Q: The target is a CheY chemotaxis protein or CheY-like receiver domain from Chryseolinea.

Target sequence: MKQLTIMVVDDDPDDIDLFKDALSEVDNSCRLIVANDGRDALQQLRGSSLDPNIIFLDYNMPFMNGVRCLATLKEDPLFKNIPVVMHSTTLPEEDIAFCKGLGAKILVKQVVFASMIRELTKILSEVRSRESVFQPVNIR

Starting minibinder: SDDDATPEEKERRRKLLEEQLKAMVELLVKYKGVSPELAKKLVEEYVEKHKIKPKLFKSEEEQKIIMYLALVELKKEAKKAKEEEEKKQ

Computed backbone of the complex, before any changes:
């Protein structure tokens, strides 16, 4: 079974800590990469051999909002196939349609921890289903 | 046919609001370091000021959004309240 690498892009340290706590409850084996804004995320991805299985991307960030970050990722052949979840409060309807048109999912931020765990469990199960298509034969 | 919530749906939304208010208090204590008493006071004042009650919300998704935005504002209020306490020594 393969370790998932997850990137979270969010400028709010409280939201990052909440995400870390929720992820630990869902699957404490995951590798978590933290970026504090869209520019930091892109710099990390370009500057190393990171290959996240999924990116959780906040909309409300300074310098480069999440929609601009998503568009930049989807324009780059190296990153366009990485699944993205927009994890945010509200977006204008036009931006929701734009993100969905690029294949991103929308996850509304919420205050109830148990609900966040349930949503992350669903999302990571979907990611693992794609990863589990290939299973090495262990006993020979 | 769509938005006349059944009694069960109305009760579910009411229970969600109770759960959200408790979660907000816990988050202020854990991540902003205010006392449980101050956190409860801030949440209660916000609820009173903004007339937060189950019928305010058109859907569970709207309720999640509104209550998360409430948390954002409450984190600012908790930070201010903690800074005022530190200035008083």

A: All structures and effects on binding discussed here are computed, not measured.

Q: Does replacing the binder's Ile65 with Phe make it a weaker binder?

A: Yes, it is predicted to be far weaker. Ile65, on helix 3, rests against target Val108. Phe lies against target Thr89 and Thr90 instead, and binder Leu69 loses touch with Thr89. The ring may be too bulky to sit where the branched side chain does.

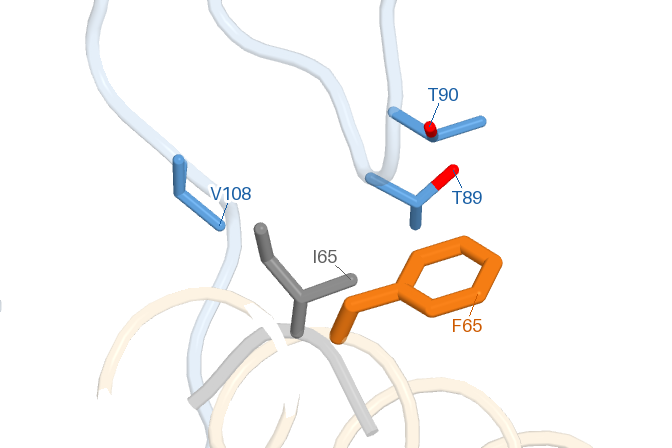
Ile65 to Phe, with the old side chain gray, the new one orange, and target Thr89, Thr90 and Val108 blue. The close-ups each come from a single predicted structure, whose polar contacts are dashed; the text counts only contacts that most of the models share.

Q: Is Lys75 to Glu a neutral replacement as far as binding goes?

A: No, it is modelled as highly detrimental. Lys75, on binder helix 3, forms salt bridges with target Asp12, Asp14 and Asp15. With Glu, the binder cannot be placed reliably. A negative side chain is probably repelled by this acidic cluster.

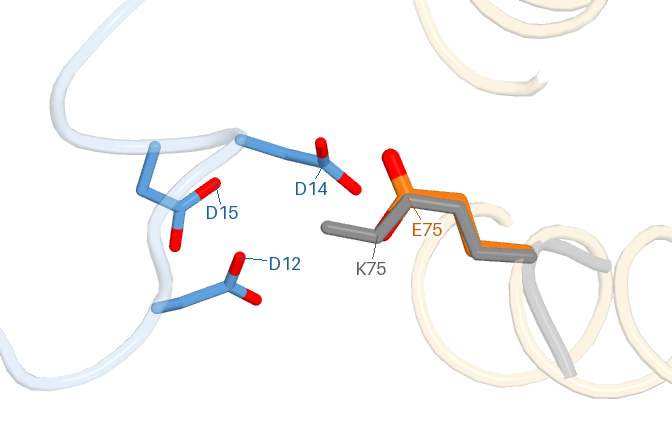
Lys75 to Glu, overlaid on the earlier pose, with target Asp12, Asp14 and Asp15.

Q: Tell me plainly whether Tyr31 to Thr with Lys64 to Phe helps or harms binding.

A: It harms predicted binding severely. Tyr31, on binder helix 1, lies against target Asp14 and Asp17 and hydrogen-bonds to Asp21, while Lys64, on helix 3, touches target Gln110. The mutant has no trustworthy bound structure. Thr may be too short to stand in for Tyr, but either replacement could be responsible.

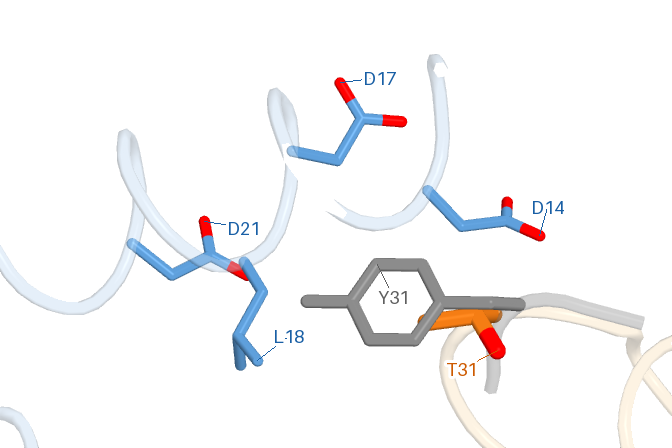
Tyr31 to Thr, with target Asp14, Asp17, Leu18 and Asp21.

Q: What would you expect Gln20 to Trp with Leu27 to Phe to do to binding, if anything?

A: Probably weaken it greatly, according to the prediction. Both binder residues sit on helix 1 against target Val111, and Gln20 also reaches Val112. No convincing arrangement emerges for the mutant. The larger rings may crowd this spot, though their effects cannot be separated here.

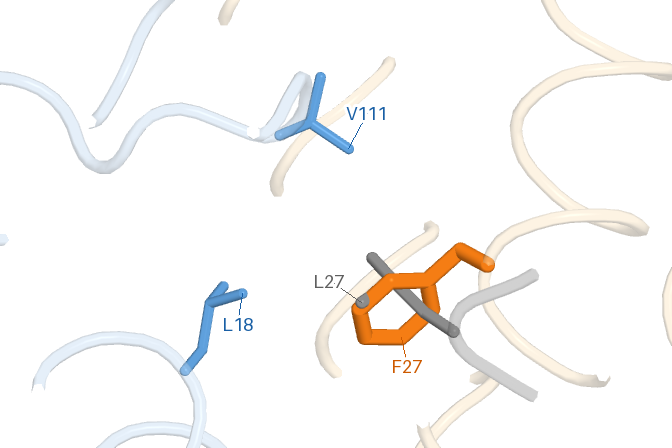
Leu27 to Phe, with target Leu18 and Val111.

Q: Would the Met24 to Arg mutant be a stronger or a weaker candidate?

A: Much weaker, the prediction suggests. Met24, on binder helix 1, contacts target Val111, and with Arg the binder's placement becomes uncertain. A charged group is costly to bury beside a nonpolar valine, which may explain the loss.

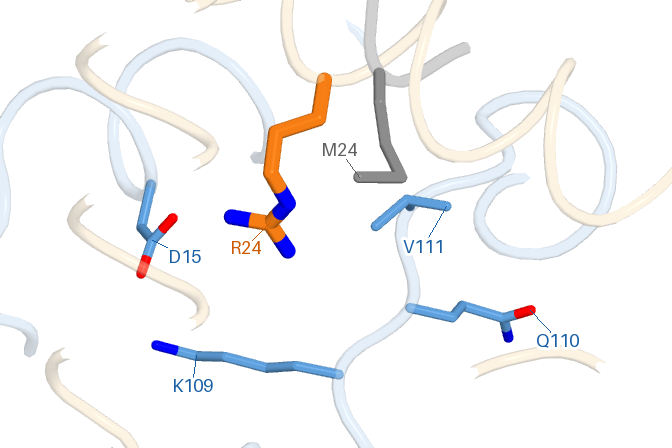
Met24 to Arg, overlaid on the earlier pose, with target Asp15, Lys109, Gln110 and Val111.

Q: Does Gln20 to Glu with Lys64 to Gly weaken binding?

A: Yes, predicted binding is weaker. Glu20 keeps the contacts with target Val111 and Val112, but Gly64 gives up target Gln110 and only grazes Lys109. Binder Met24 also loses its packing against Val111. Glycine removes a side chain and tends to loosen helices, a plausible cause, although Glu may contribute.

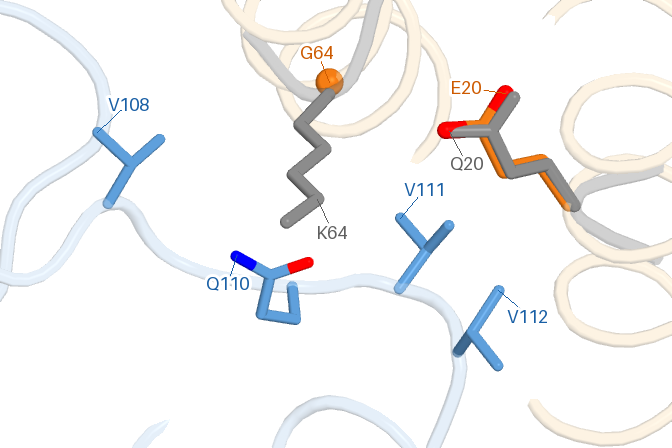
Gln20 to Glu and Lys64 to Gly, with target Val108, Gln110, Val111 and Val112.

Q: Is Lys64 to Gln with Lys75 to Arg neutral for binding?

A: No, it is predicted to be beneficial, and this becomes the best design so far. Gln64 hydrogen-bonds to target Gln110, which Lys merely touches. Arg75 keeps the positive charge, lying against target Asp14 and forming a salt bridge only with Asp15.

Binder Ala23, Glu61 and Ile65 gain contacts with target Val112, Val108 and Thr89, respectively. Meanwhile Ile65 leaves Val108, and binder Leu27 and Leu71 leave target Val111. The new hydrogen bond may help, but neither replacement can be credited alone.

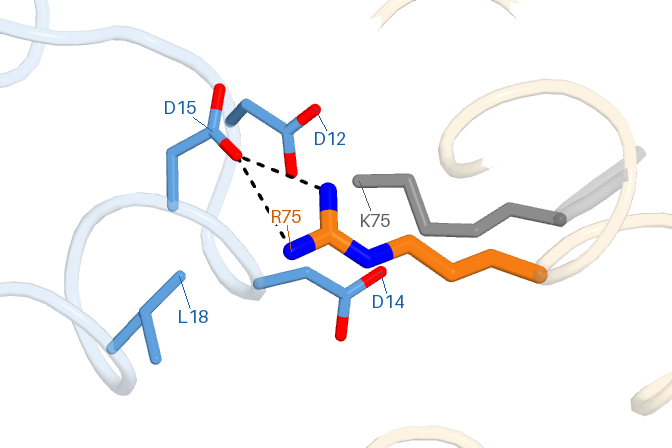
Lys75 to Arg, with target Asp12, Asp14, Asp15 and Leu18.

Q: With those two carried forward, does Asp2 to Asn help or harm?

A: Neither, really: computed binding is about the same, and the replacement is not kept. Position 2 lies in a binder loop, where neither side chain makes lasting contact with the target.

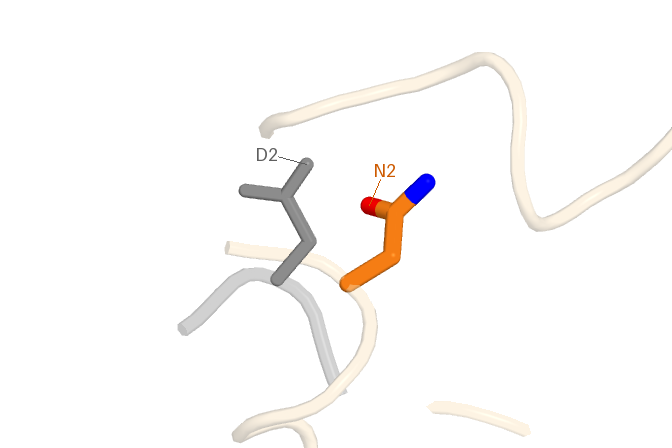
Asp2 to Asn, with no target residue near enough to draw.

Q: What would you expect from Tyr31 to Phe with Lys32 to Ala?

A: They are expected to weaken binding. Tyr31 here touches target Asp17, Leu18 and Asp21. Phe settles against Asp14 and Leu18 but lacks the hydroxyl that bonds to Asp21. Next along helix 1, Ala32 loses the lysine's salt bridge to target Asp14. Binder Tyr68 gains target Leu18, while binder Ala23 loses Val112. Either missing polar link could account for the decline.

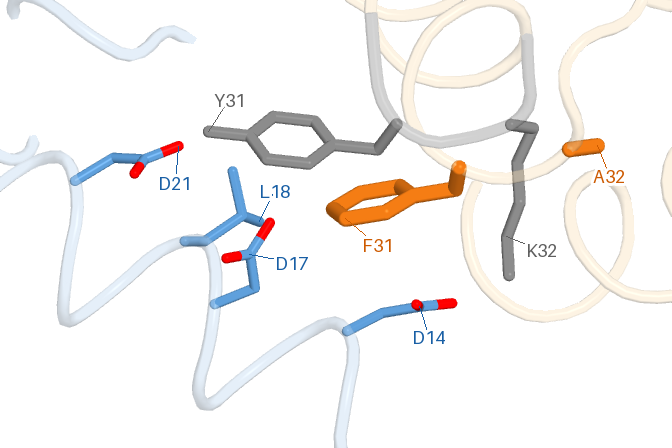
Tyr31 to Phe and Lys32 to Ala, with target Asp14, Asp17, Leu18 and Asp21.

Q: Would Arg75 to Val give a stronger or a weaker candidate?

A: Weaker, it seems from the prediction. Val cannot form the salt bridge to target Asp15 and only brushes Asp14 and Leu18. The binder shifts: its Lys30 trades target Asp21 for Glu25, its Tyr31 loses the bond to Asp21, and its Leu27 meets target Leu18 and Phe113. A long, positive side chain at 75 appears to help hold the binder in place.

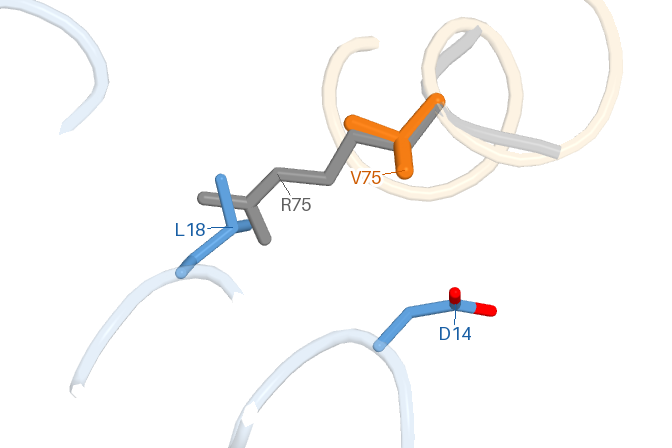
Arg75 to Val, with the old binder overlaid on the new pose beside target Asp14 and Leu18.

Q: Does Met24 to Ile with Ile66 to Asn make a weaker binder?

A: Not weaker; it is predicted to be stronger, and both replacements join the best design so far. Met24 by now only skims target Val111, whereas Ile sits against it. Binder Leu27 and Met67 also gain Val111, and binder Glu19 reaches Val112, though the Lys30 bridge to target Asp21 goes.

Position 66, on helix 3, has no persistent target contact with either residue. Closer packing around Val111 is a plausible explanation, but an indirect effect of Asn66 cannot be excluded.

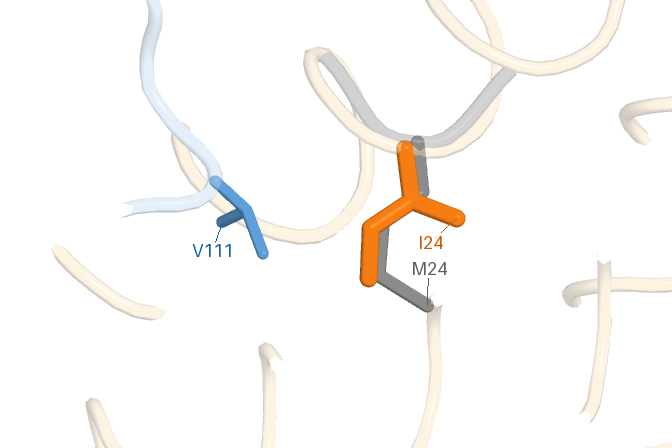
Met24 to Ile, with target Val111.

Q: Is Lys32 to His a neutral replacement?

A: No, it is very detrimental to modelled binding. The salt bridge to target Asp14 disappears, and His finds no stable partner. The binder moves, its Lys30 and Tyr31 engaging target Glu25 and its Leu27 leaving Val111 for Phe113. Histidine is shorter and mostly uncharged, so the lysine's reach and charge probably matter.

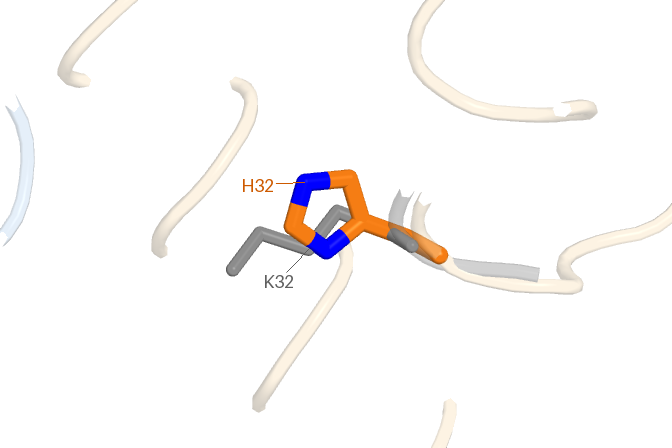
Lys32 to His, with the old binder overlaid on the new pose and no target residue near enough to draw.

Q: Tell me whether Glu61 to Leu helps or harms.

A: Neither, in the prediction, so Glu stays. Both side chains rest on target Val108 from binder helix 3. Binder Lys30 regains target Asp21 and Tyr31 gains Asp17, while binder Ile65 and Leu69 lose target Thr89. These changes may offset each other.

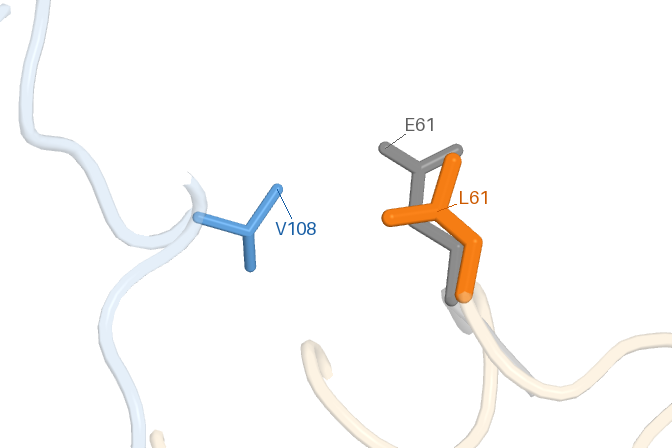
Glu61 to Leu, with target Val108.

Q: What would Leu71 to Tyr do to the strength of binding, if anything?

A: It is expected to strengthen it, giving a new best design so far. Both residues contact target Val111 from helix 3, so the differences lie elsewhere. Binder Leu27 gains target Leu18, Lys30 bridges to target Asp21, and Gln64 moves its hydrogen bond from target Gln110 to the backbone of Val108. Binder Met67 loses Val111. The larger ring may seat the surrounding interface better.

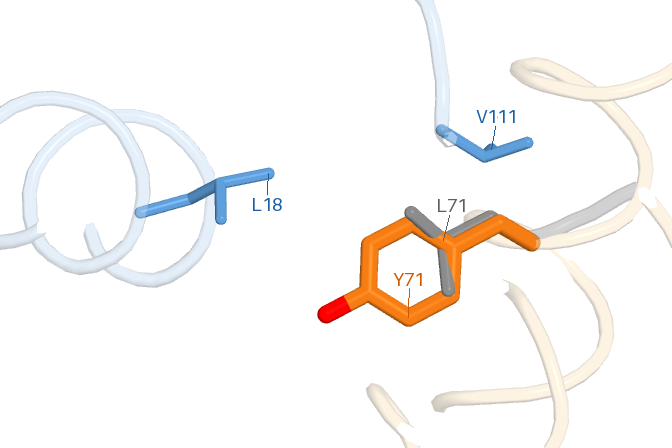
Leu71 to Tyr, with target Leu18 and Val111.

Q: With Tyr71 retained, would Glu61 to Gln plus Arg75 to Asn be stronger or weaker?

A: Weaker, as modelled. Gln61 still touches target Val108. Arg75 at this stage forms salt bridges with target Asp12, Asp14 and Asp15, whereas Asn scarcely reaches Asp14. Losing that charge pairing is the likelier cause, though the replacements come together.

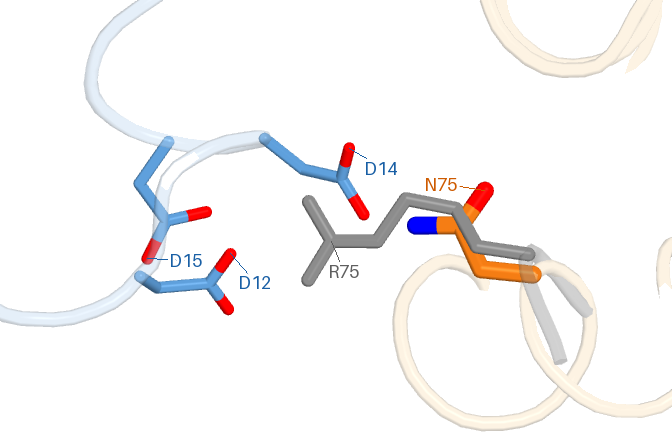
Arg75 to Asn, with target Asp12, Asp14 and Asp15.

Q: Does Arg75 to Gln, on its own, weaken binding?

A: Yes, computed binding is weaker. Gln is long enough to lie against target Asp14 but makes no salt bridges, and binder Tyr31 loses its packing on target Asp21. Polarity without positive charge seems insufficient here.

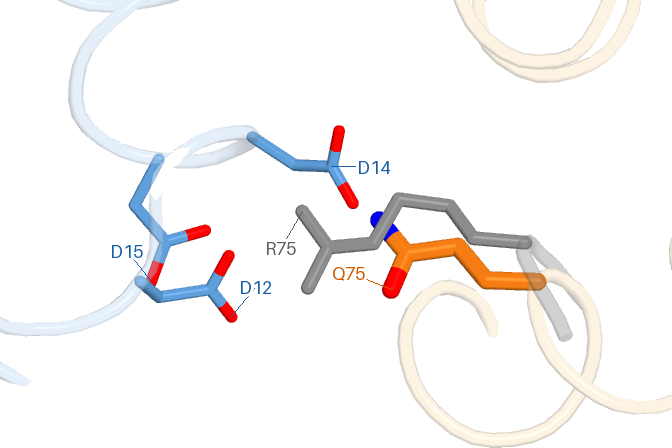
Arg75 to Gln, with target Asp12, Asp14 and Asp15.

Q: Is Tyr71 to Met neutral as far as binding goes?

A: No, it is predicted to be detrimental. Met still touches target Val111, but binder Ala23 and Leu27 lose that valine, and Leu27 also leaves target Leu18. Binder Gln64 regains its bond to target Gln110. Like Leu, Met may lack the bulk or shape that supports the neighboring contacts.

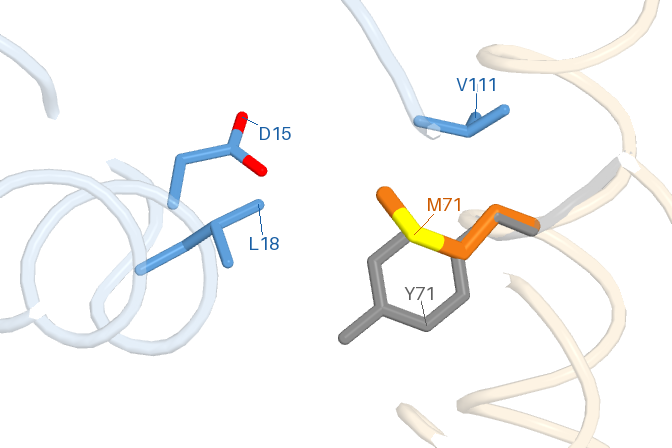
Tyr71 to Met, with target Asp15, Leu18 and Val111.

Q: Does Leu27 to Phe alone help or harm?

A: It harms predicted binding. Phe keeps target Leu18 and Val111 and adds Phe113. However, binder Ala23 loses target Val112, and Gln64 loses both its packing and its hydrogen bond with target Val108. The ring may gain its extra contact by disturbing the fit elsewhere.

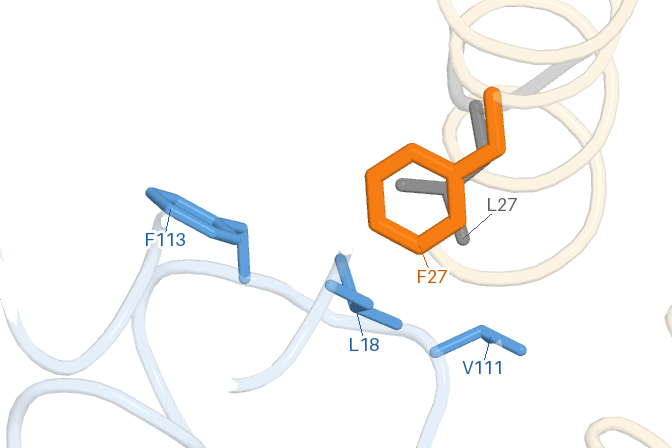
Leu27 to Phe, with target Leu18, Val111 and Phe113.

Q: Which design is best overall?

A: The one carrying Met24 to Ile, Lys64 to Gln, Ile66 to Asn, Leu71 to Tyr and Lys75 to Arg. Its predicted binding is far better than the starting design's, and its interface is modelled with confidence.

Final sequence: SDDDATPEEKERRRKLLEEQLKAIVELLVKYKGVSPELAKKLVEEYVEKHKIKPKLFKSEEEQQINMYLAYVELRKEAKKAKEEEEKKQ

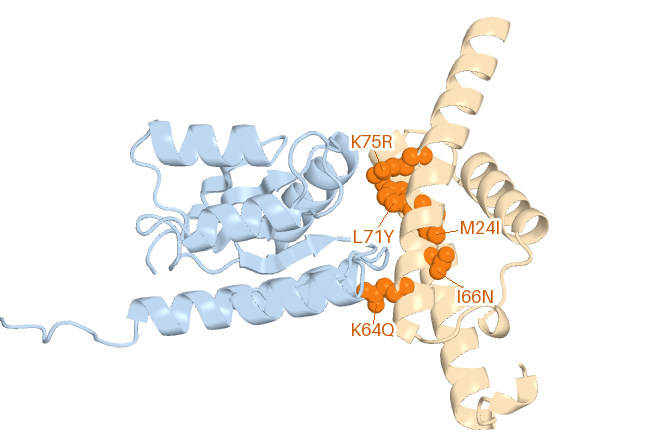
The final complex, with the target pale blue, the binder pale orange and side chains that differ from the start as orange spheres.

Q: What does this target want from a binder?

A: The predictions favor long, positive side chains facing the target's acidic patch: Arg75 against Asp12, Asp14 and Asp15, and Lys32 against Asp14. Binder Lys30 and Tyr31 add a salt bridge and a hydrogen bond to target Asp21.

They also favor a snug, largely nonpolar cradle for target Val111, built from binder Gln20, Ala23, Ile24, Leu27, Tyr68 and Tyr71, with Tyr preferred to Leu or Met at 71. Beside it, binder Ile65 lies against target Thr89 and Val108, and Gln64 bonds to the Val108 backbone. The support for Ile24, Gln64 and Asn66, and for Arg over Lys at 75, comes only from paired replacements. Binder position 2 tolerates Asn, and 61 tolerates Leu.

The predictions argue against removing the positive charge at binder position 32 or 75, placing Arg at 24, or enlarging 27 or 65 to Phe.